# Replacements in an antibody Fv against a Prevotellaceae four helix bundle protein

Target, a four helix bundle protein from Prevotellaceae (possibly one domain of it): MNDFYYKKLDAYKIAKEFTIYVYSLIRKFPPFEQYALCDQLRRATVSVPSNIAEGMGRMAIKERVHFLEISYASMTEALCQLDISESLGYITLEELQNAEEISDRLGRVMSGLRKSLNDKLNINQG

Starting Fv, with VH and VL each numbered sequentially: VH: EVQLVQSGAEVKKPGSSVKVSCKASGGNFLLYAINWVRQAPGQGLEWMGGITAISGSTNYAQKFQGRVTITADESTSTAYMELSSLRSEDTAVYFCARSEQFNSSWFDIWGQGTMVTVSS VL: QSVLTQPPSASGTPGLRVTISCSGSSSNIGRSTVNWYQHLPGTAPKLLIHSNNQRPSGVPDRFSGSKSGTSASLAISGLQSEDEADYYCAARDRSIKSNVFGGGTKLTVL

Backbone model:
């Protein structure tokens, strides 16, 4: 039956929200950025939900934690590129702040998931 | 055309709860934020909270934190607002409204409003 | 008390111009765009201006908005009797992470 449990995770759903929002911003960027800043930003942004989904497909809990950490790093990279985009005038300060608010929610949920997974690793130690 | 249709008027006793529905038709419900705004008699508009349909993330005004619960059902394109521990000052017209860009602060489509009367 | 401050009432003469002020703070109007709603009691509010000065389709160009610092203004030129309504400013407040409304201004057309 349907085994795509990552779709039910709050982290995945918020990561998807983040991705769709950032893509709505990218379409306003000037054409000369298409294969420069836009390309980098698209890759970093899509990596956020992609690494959550990939980690949840791993059997080892340590691997799940590792991919979750990669996802978090990708979110940070995307935020950096959005901050640069605001300084370049491609997005407004308000648009940057909106992305930061989504990422704050995502970061909190990812941190909670990471803690839950680490607690499972520690159960057999004690 | 996008429309928001709310459930009908309700009369409630103090201490009870009310749950108002807001059904969206047209458009892509998952891309919307649904917000709840009320107006008590003789008062202005007051934002209560909202939900981003795609993530299920909720945000509540501090005044209502702990008494309001906002939910969304993707399968029926319907949002709900439940307000508990009702008091007479909760008598108001309750509106749902959508943000087309789910992170926008403006509400471009509004439901017709639902009168909730709290009296013994 | 509303977070955004508006005069409780305003009046204007048909055919002339009226302005409605909205005062906030660095955490709301200073960091976020201002929206304006027209509200006839007994009906749903109507979005009049979003993103400080953008009119949605169907809103006459005699309605305009502006923002400066932590204050905003709605202007209505060519004032008509049907403009008699309540007007609300709104913005996101980033410190309390909430949408906030002004207290509303009742506009009378004399």
């Amino acid at each position: 039956m349907n085994d795509f449990y990552y779709k039910k995770l709050d982290a995945y759903k918020i990561a998807k929200e983040f991705t769709i929002y950032v893509y709505s911003l990218i379409r306003k960027f000037p054409p000369f950025e298409q294969y420069a800043l836009c390309d980098q930003l698209r890759r970093a942004t899509v990596s956020v939900p992609s690494n959550i989904a990939e980690g949840m497909g791993r059997m080892a809990i340590k691997e799940r934690v590792h991919f979750l950490e990669i996802s978090y790093a990708s979110m940070t990279e995307a935020l950096c590129q959005l901050d640069i985009s605001e300084s370049l005038g491609y997005i407004t300060l308000e648009e940057l702040q909106n992305a930061e608010e989504i990422s704050d929610r995502l970061g909190r949920v990812m941190s909670g998931l990471r803690k839950s997974l680490n607690d499972k690793l520690n159960i057999n130690q004690g | 055309e996008v429309q928001l249709v709310q459930s009908g008027a309700e009369v409630k006793k103090p201490g009870s709860s009310v749950k108002v529905s807001c059904k969206a038709s047209g458009g892509n419900f998952l891309l919307y934020a649904i917000n709840w705004v009320r107006q008590a008699p003789g008062q202005g508009l007051e934002w209560m909270g909202g939900i981003t349909a795609i993530s299920g993330s909720t945000n509540y005004a501090q005044k209502f934190q702990g008494r309001v619960t906002i939910t969304a059902d993707e399968s029926t394109s319907t949002a709900y607002m439940e307000l508990s521990s009702l008091r007479s000052e909760d008598t108001a017209v309750y509106f749902c409204a959508r943000s087309e860009q789910f992170n926008s602060s403006w509400f471009d489509i509004w439901g017709q409003g639902t009168m909730v009367t709290v009296s013994s | 008390q509303s977070v955004l401050t508006q005069p409780p009432s305003a009046s204007g003469t048909p055919g002339l111009r009226v302005t409605i002020s909205c005062s906030g703070s660095s955490s709301n109007i200073g960091r976020s765009t201002v929206n304006w709603y027209q509200h006839l009691p007994g009906t749903a509010p109507k979005l009049l201006i979003h993103s400080n000065n953008q009119r949605p389709s169907g809103v006459p160009d005699r309605f305009s908005g502006s923002k400066s610092g932590t204050s905003a203004s709605l202007a209505i030129s060519g004032l008509q009797s049907e403009d008699e309504a309540d007007y609300y400013c709104a913005a996101r407040d980033r410190s309390i992470k909430s949408n906030v409304f002004g207290g509303g201004t009742k506009l009378t057309v004399l």

All structures and binding effects described here are computed predictions, not measurements.

## VH A53V + VL T33D

VH A53, in CDR-H2, has no lasting contact with the target. VL T33, in CDR-L1, rests against target E94 and hydrogen-bonds to it through both backbone and side chain.

Predicted target binding is enhanced in this mutant, which becomes the parent. VH V53 still makes no steady contact. VL D33 keeps the packing and backbone bond but loses the side-chain bond and puts a like charge beside target E94. Hydrogen bonds appear from VH S105 to target E94 and from the VL R31 backbone to target Q97, while VL R94 loses its own bond to Q97. The new bonds may outweigh the repulsion, though neither replacement can be credited alone.

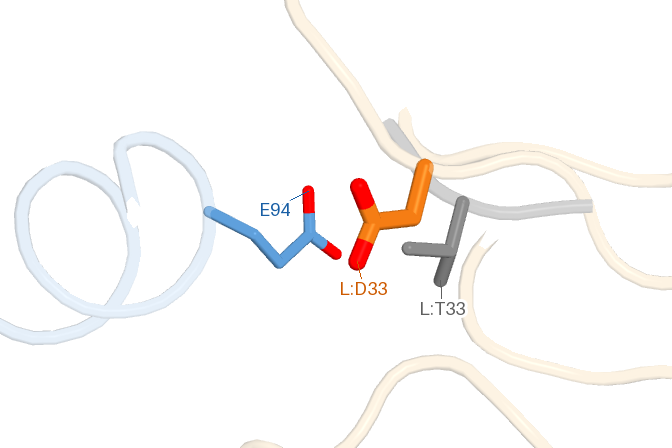
VL T33D beside target E94, with the old side chain gray, the new one orange and the target residue blue. In every panel, a dashed line is a polar contact in that particular model; the text counts only contacts that most of the models share.

## VL P56A

VL P56 sits in CDR-L2 and does not engage the target.

The prediction is that VL P56A is likely a wash, so the parent stays. Alanine makes no contact either, and the position is probably too remote for this change to matter.

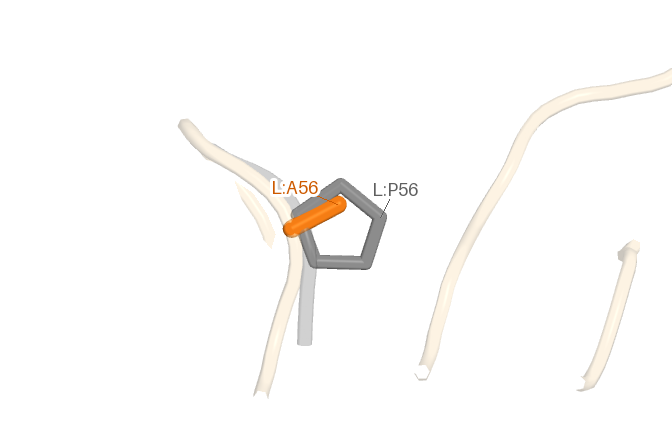
VL P56A, with no target residue near enough to draw.

## VL R94K + VL K97S

In CDR-L3, VL R94 forms salt bridges with target E94 and E101, lies against Q97 and hydrogen-bonds to N98. VL K97 pairs with target D104, close to the like charge of target R108.

On this prediction, the pair would make binding much weaker, and it is dropped. No reliable bound arrangement emerges. Disrupted pairing with the target's acidic residues is a plausible cause, but this mutant cannot separate the two replacements.

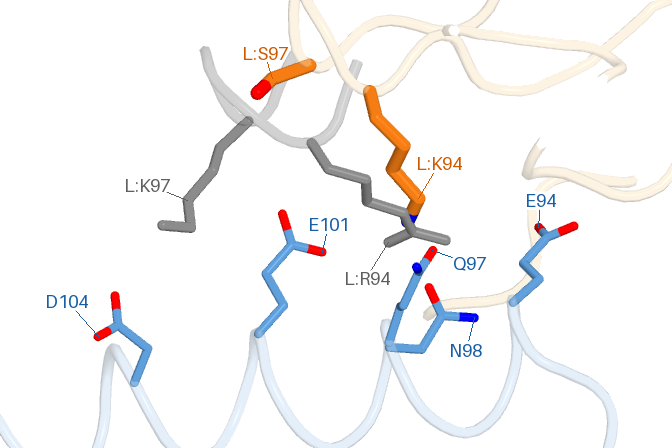
VL R94K + VL K97S with target E94, Q97, N98, E101 and D104.

## VL S32E

VL S32, in CDR-L1, only grazes target E94.

With VL S32E, the binder is predicted to hold the target far less firmly, and serine stays. The Fv cannot be placed with confidence. Glutamate would add negative charge next to VL D33 and target E94, so repulsion is a reasonable guess.

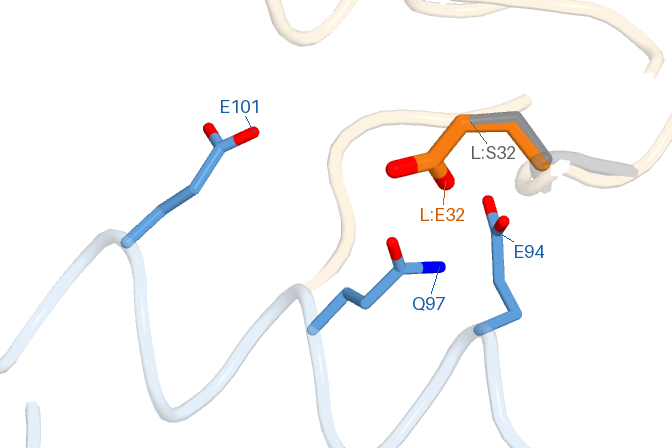
VL S32E laid onto the parent's pose, with target E94, Q97 and E101.

## VL R94S

This replacement acts alone on the CDR-L3 arginine that links target E94, Q97, N98 and E101.

Predicted target binding is greatly diminished in mutant VL R94S, which is discarded. Serine keeps no steady contact. Also lost are the VL R31 bond to target Q97, the VL K97 salt bridge to target D104 and the VH S55 contact with target K13. A short, neutral side chain cannot bridge the glutamates, and the wider losses suggest that the arginine helps seat the whole Fv.

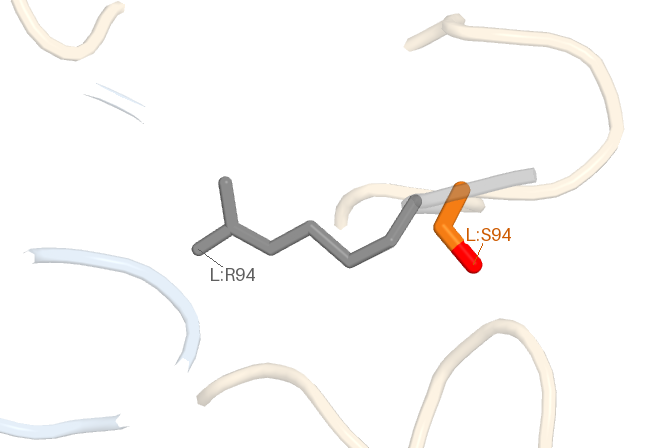
VL R94S with the parent laid onto the new pose and no target residue close enough to draw.

## VH S55Q + VH N103T

VH S55, in CDR-H2, nestles against target K13, I14 and E17 and hydrogen-bonds to E17. VH N103, in CDR-H3, just brushes target N98.

As modelled, this pair is likely a major setback, and neither replacement is kept. There is no trustworthy complex to inspect. Glutamine may be too long for the space serine occupies, although the branched threonine could also disturb CDR-H3.

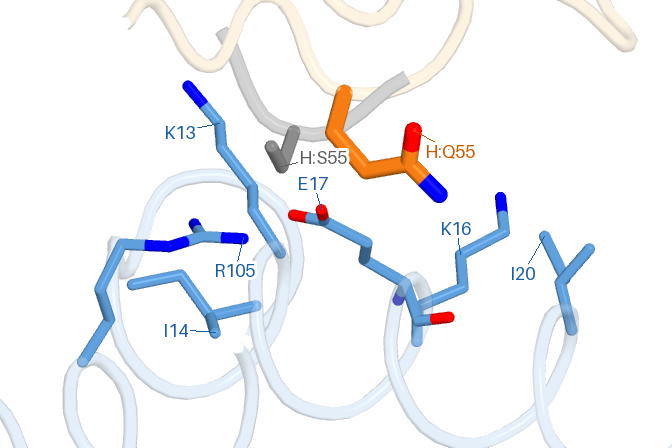
VH S55Q among target K13, I14, K16, E17, I20 and R105.

## VH S104P

VH S104 lies in CDR-H3 without a persistent target contact.

On this prediction, VH S104P would make binding stronger, and the mutant becomes the parent. Proline settles against target Y21 and N98. Nearby, VH Q101 gains a hydrogen bond to the backbone of target E17, and VH S105 now presses on target E94 and bonds to N98. The ring offers a nonpolar surface to the tyrosine and probably restrains the loop in a shape that suits its neighbors.

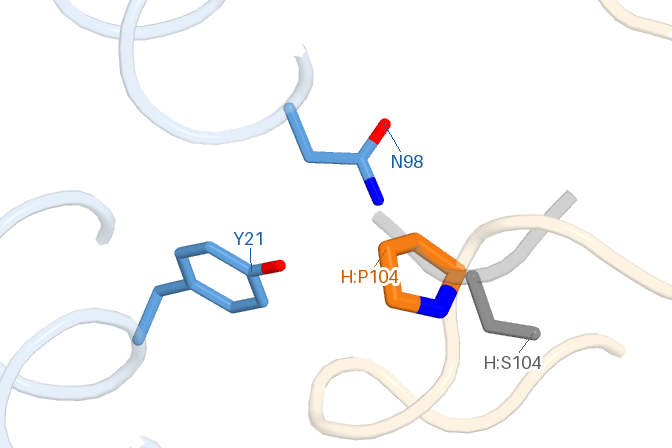
VH S104P with target Y21 and N98.

## VL R92K

VL R92, in CDR-L3, forms a salt bridge with target E101.

With VL R92K, the binder is expected to hold the target about as firmly, so the parent is unchanged. Lysine keeps the salt bridge, while VH S57 adds packing against target R105 and VL R94 against target E101. Either long, positive side chain seems adequate here.

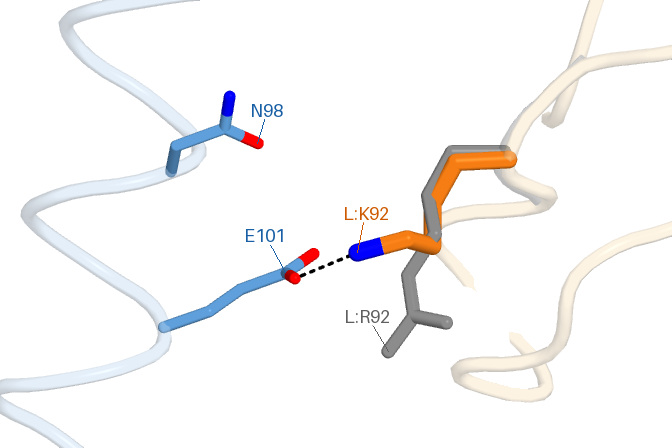
VL R92K with target N98 and E101.

## VH S55L + VH S57I

Both serines belong to CDR-H2. VH S55 fits against target K13, I14 and E17, bonding to E17, and VH S57 hydrogen-bonds to target R105.

Computed target binding is sharply diminished in this mutant, and both serines stay. No dependable binding geometry is found. The replacements remove hydroxyls that face charged residues and add nonpolar bulk. Crowding at VH position 55 would also fit the earlier glutamine mutant, but neither mutant changes that position alone.

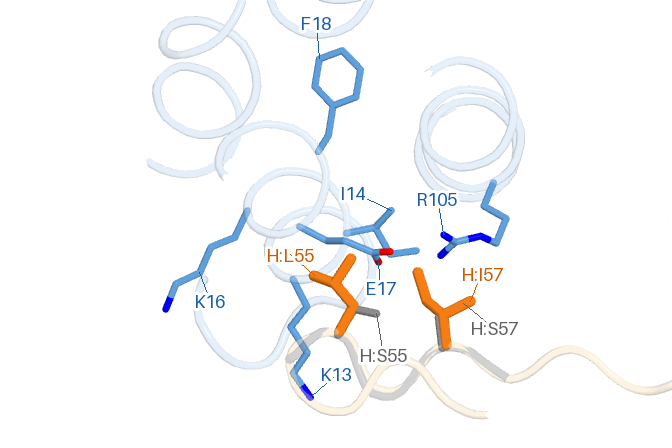
VH S55L + VH S57I laid onto the parent's pose, with target K13, I14, K16, E17, F18 and R105.

## VH F102L + VH P104S

In CDR-H3, VH F102 lies against target I20 and S24, and VH P104 against target Y21 and N98.

By prediction, the pair is likely a large setback, and it is not carried forward. VH L102 meets target E17 instead, and VH S104 only skims target E94. VH Q101 loses its bond to target E17 and VH S105 lets go of target E94, although VL R94 regains a bond to target Q97. Undoing the favorable proline probably explains part of the loss, and removing the aromatic ring may add to it.

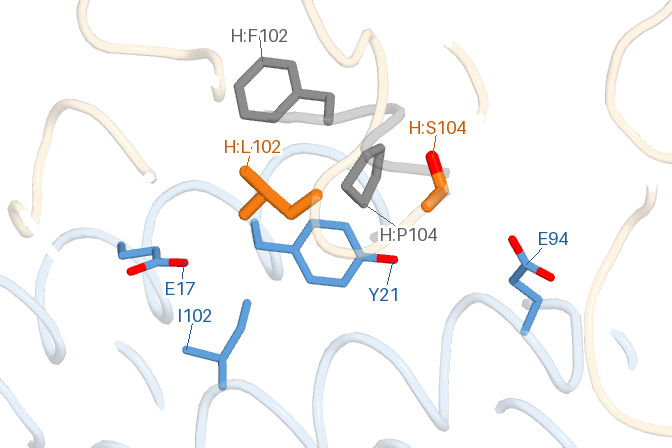
VH F102L + VH P104S with the parent laid onto the new pose, showing target E17, Y21, E94 and I102.

## VH I54M

VH I54, in CDR-H2, leans on target K16 and E17.

On this prediction, VH I54M would leave binding little different, so isoleucine stays. Methionine keeps those contacts and reaches target I20. VH T52 and the VH S55 backbone gain bonds to target E17, and VH S57 packs against target R105. However, VH Q101 loses its bond to target E17, VH F102 leaves target S24 and VH P104 leaves target Y21. Gains in CDR-H2 appear to cancel against losses in CDR-H3.

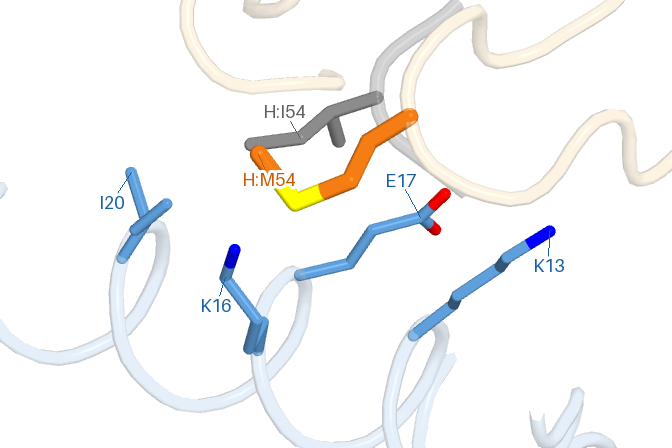
VH I54M with target K13, K16, E17 and I20.

## VH S57W + VH S105H

VH S57, in CDR-H2, hydrogen-bonds to target R105. VH S105, in CDR-H3, bonds to target E94 and N98 and rests on E94.

With this pair, the modelled binder holds the target about as firmly, and the parent stands. Tryptophan trades the hydrogen bond for packing against target I14 and R105. Histidine keeps only the bond to target N98, and VH P104 slips off target Y21. VH position 57 apparently has room for bulk, and its new packing may offset the losses.

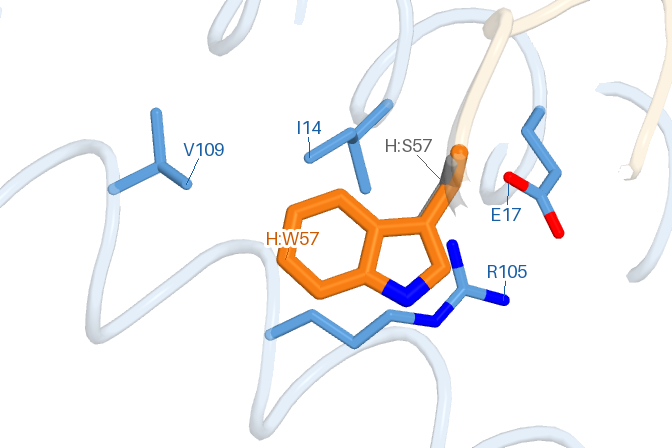
VH S57W with target I14, E17, R105 and V109.

## VL R92I + VL K97P

In CDR-L3, VL R92 pairs with target E101, and VL K97 pairs with target D104 near R108.

Predicted target binding is severely diminished in this mutant, which is set aside. Its position on the target is uncertain. Both replacements remove positive charge facing acidic residues, and proline could also distort the loop. Their separate shares are unknown.

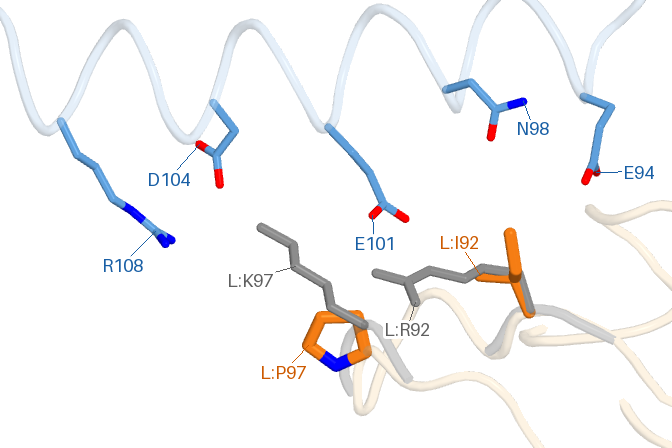
VL R92I + VL K97P laid onto the parent's pose, with target E94, N98, E101, D104 and R108.

## VL R94K

Lysine is now the sole replacement, at the arginine that bridges target E94 and E101 and contacts Q97 and N98.

As computed, VL R94K is likely a serious setback, so arginine remains. No convincing complex results, even though the charge is conserved. The position probably needs arginine's reach and its broad guanidinium group, which can engage several partners at once. This replacement alone could account for the result of VL R94K + VL K97S.

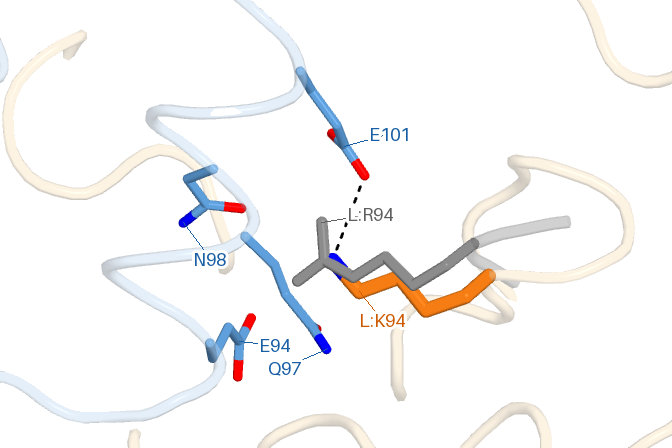
VL R94K with target E94, Q97, N98 and E101.

## VL S32Y + VL R94K

In the parent, VL S32 lightly touches target E94 and Q97, beside the network that VL R94 makes with target E94, Q97, N98 and E101.

On this prediction, the pair would make binding far weaker, and it is not kept. Tyrosine lies against target E94, but lysine finds no stable partner. VH P104 loses target Y21 and N98, and VH S55 loses target K13. New contacts from VH S57 to target R105 and VL R92 to target N98 do not compensate. The missing arginine is the likeliest cause, and tyrosine's own effect is unresolved.

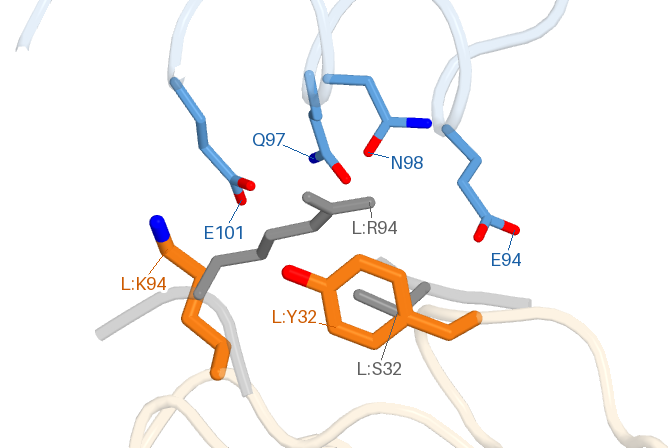
VL S32Y + VL R94K with target E94, Q97, N98 and E101.

## VH G56D + VH Q101L

VH G56, in CDR-H2, has no regular target contact. VH Q101, in CDR-H3, hydrogen-bonds to the backbone of target E17.

With this pair, the binder is predicted to hold the target more firmly, and it becomes the parent. Leucine exchanges the hydrogen bond for packing against target E17 and I20, while aspartate just reaches target K13. Covering the nonpolar isoleucine may help, as may weak attraction to the lysine, but neither replacement is tested alone.

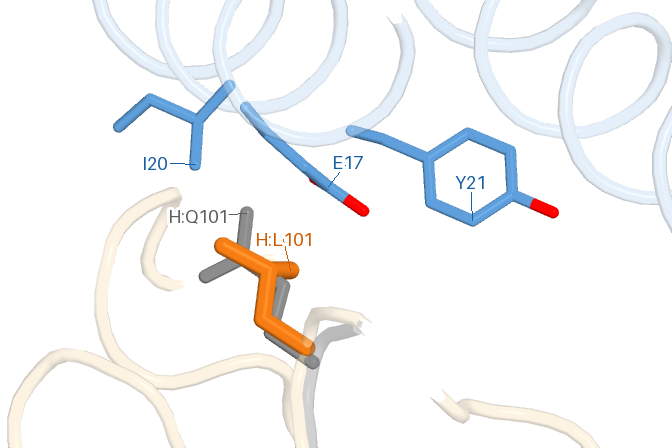
VH Q101L with target E17, I20 and Y21.

## VH A53V + VH G56D + VH Q101L + VH S104P + VL T33D

The best design overall carries these five replacements. It is predicted to bind far better than the starting Fv, with a confidently modelled interface.

Final sequence: VH: EVQLVQSGAEVKKPGSSVKVSCKASGGNFLLYAINWVRQAPGQGLEWMGGITVISDSTNYAQKFQGRVTITADESTSTAYMELSSLRSEDTAVYFCARSELFNPSWFDIWGQGTMVTVSS VL: QSVLTQPPSASGTPGLRVTISCSGSSSNIGRSDVNWYQHLPGTAPKLLIHSNNQRPSGVPDRFSGSKSGTSASLAISGLQSEDEADYYCAARDRSIKSNVFGGGTKLTVL

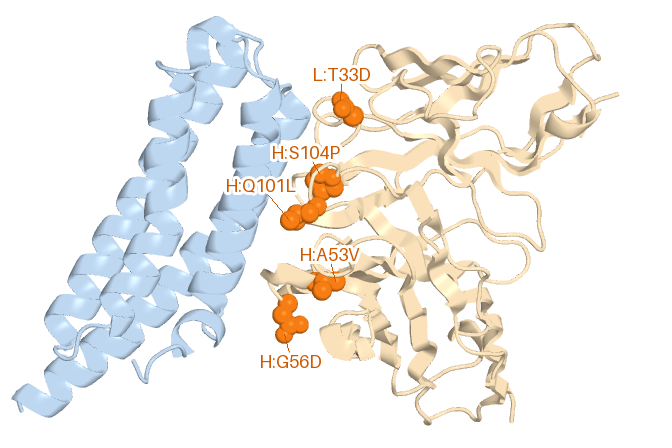
The whole final complex, with the target pale blue, the binder pale orange and the side chains that differ from the start as orange spheres.

## What this target wants from a binder

The predictions favor positive CDR-L3 side chains facing target E94 and E101. VL R94 is the clearest requirement, since neither lysine nor serine substitutes for it. VL position 92 accepts arginine or lysine. VL K97 ends up against target E101 without its earlier salt bridge, and its individual importance is untested.

Around target I20 and Y21, they favor nonpolar CDR-H3 residues: VH L101, F102 and P104, with only the proline's benefit shown in isolation. Beside them, VH S105 supplies hydrogen bonds to target E94 and N98. In CDR-H2, a small polar residue at VH position 55 appears to suit target K13, I14 and E17, whereas VH position 54 tolerates methionine and position 57 accommodates tryptophan, at least alongside VH S105H.

The predictions argue against glutamate at VL position 32, although aspartate next door at VL position 33 belongs to a favorable pair. From paired replacements only, they also argue against enlarging VH S55, removing the VH F102 and P104 rings together, and stripping the charges from both VL R92 and K97.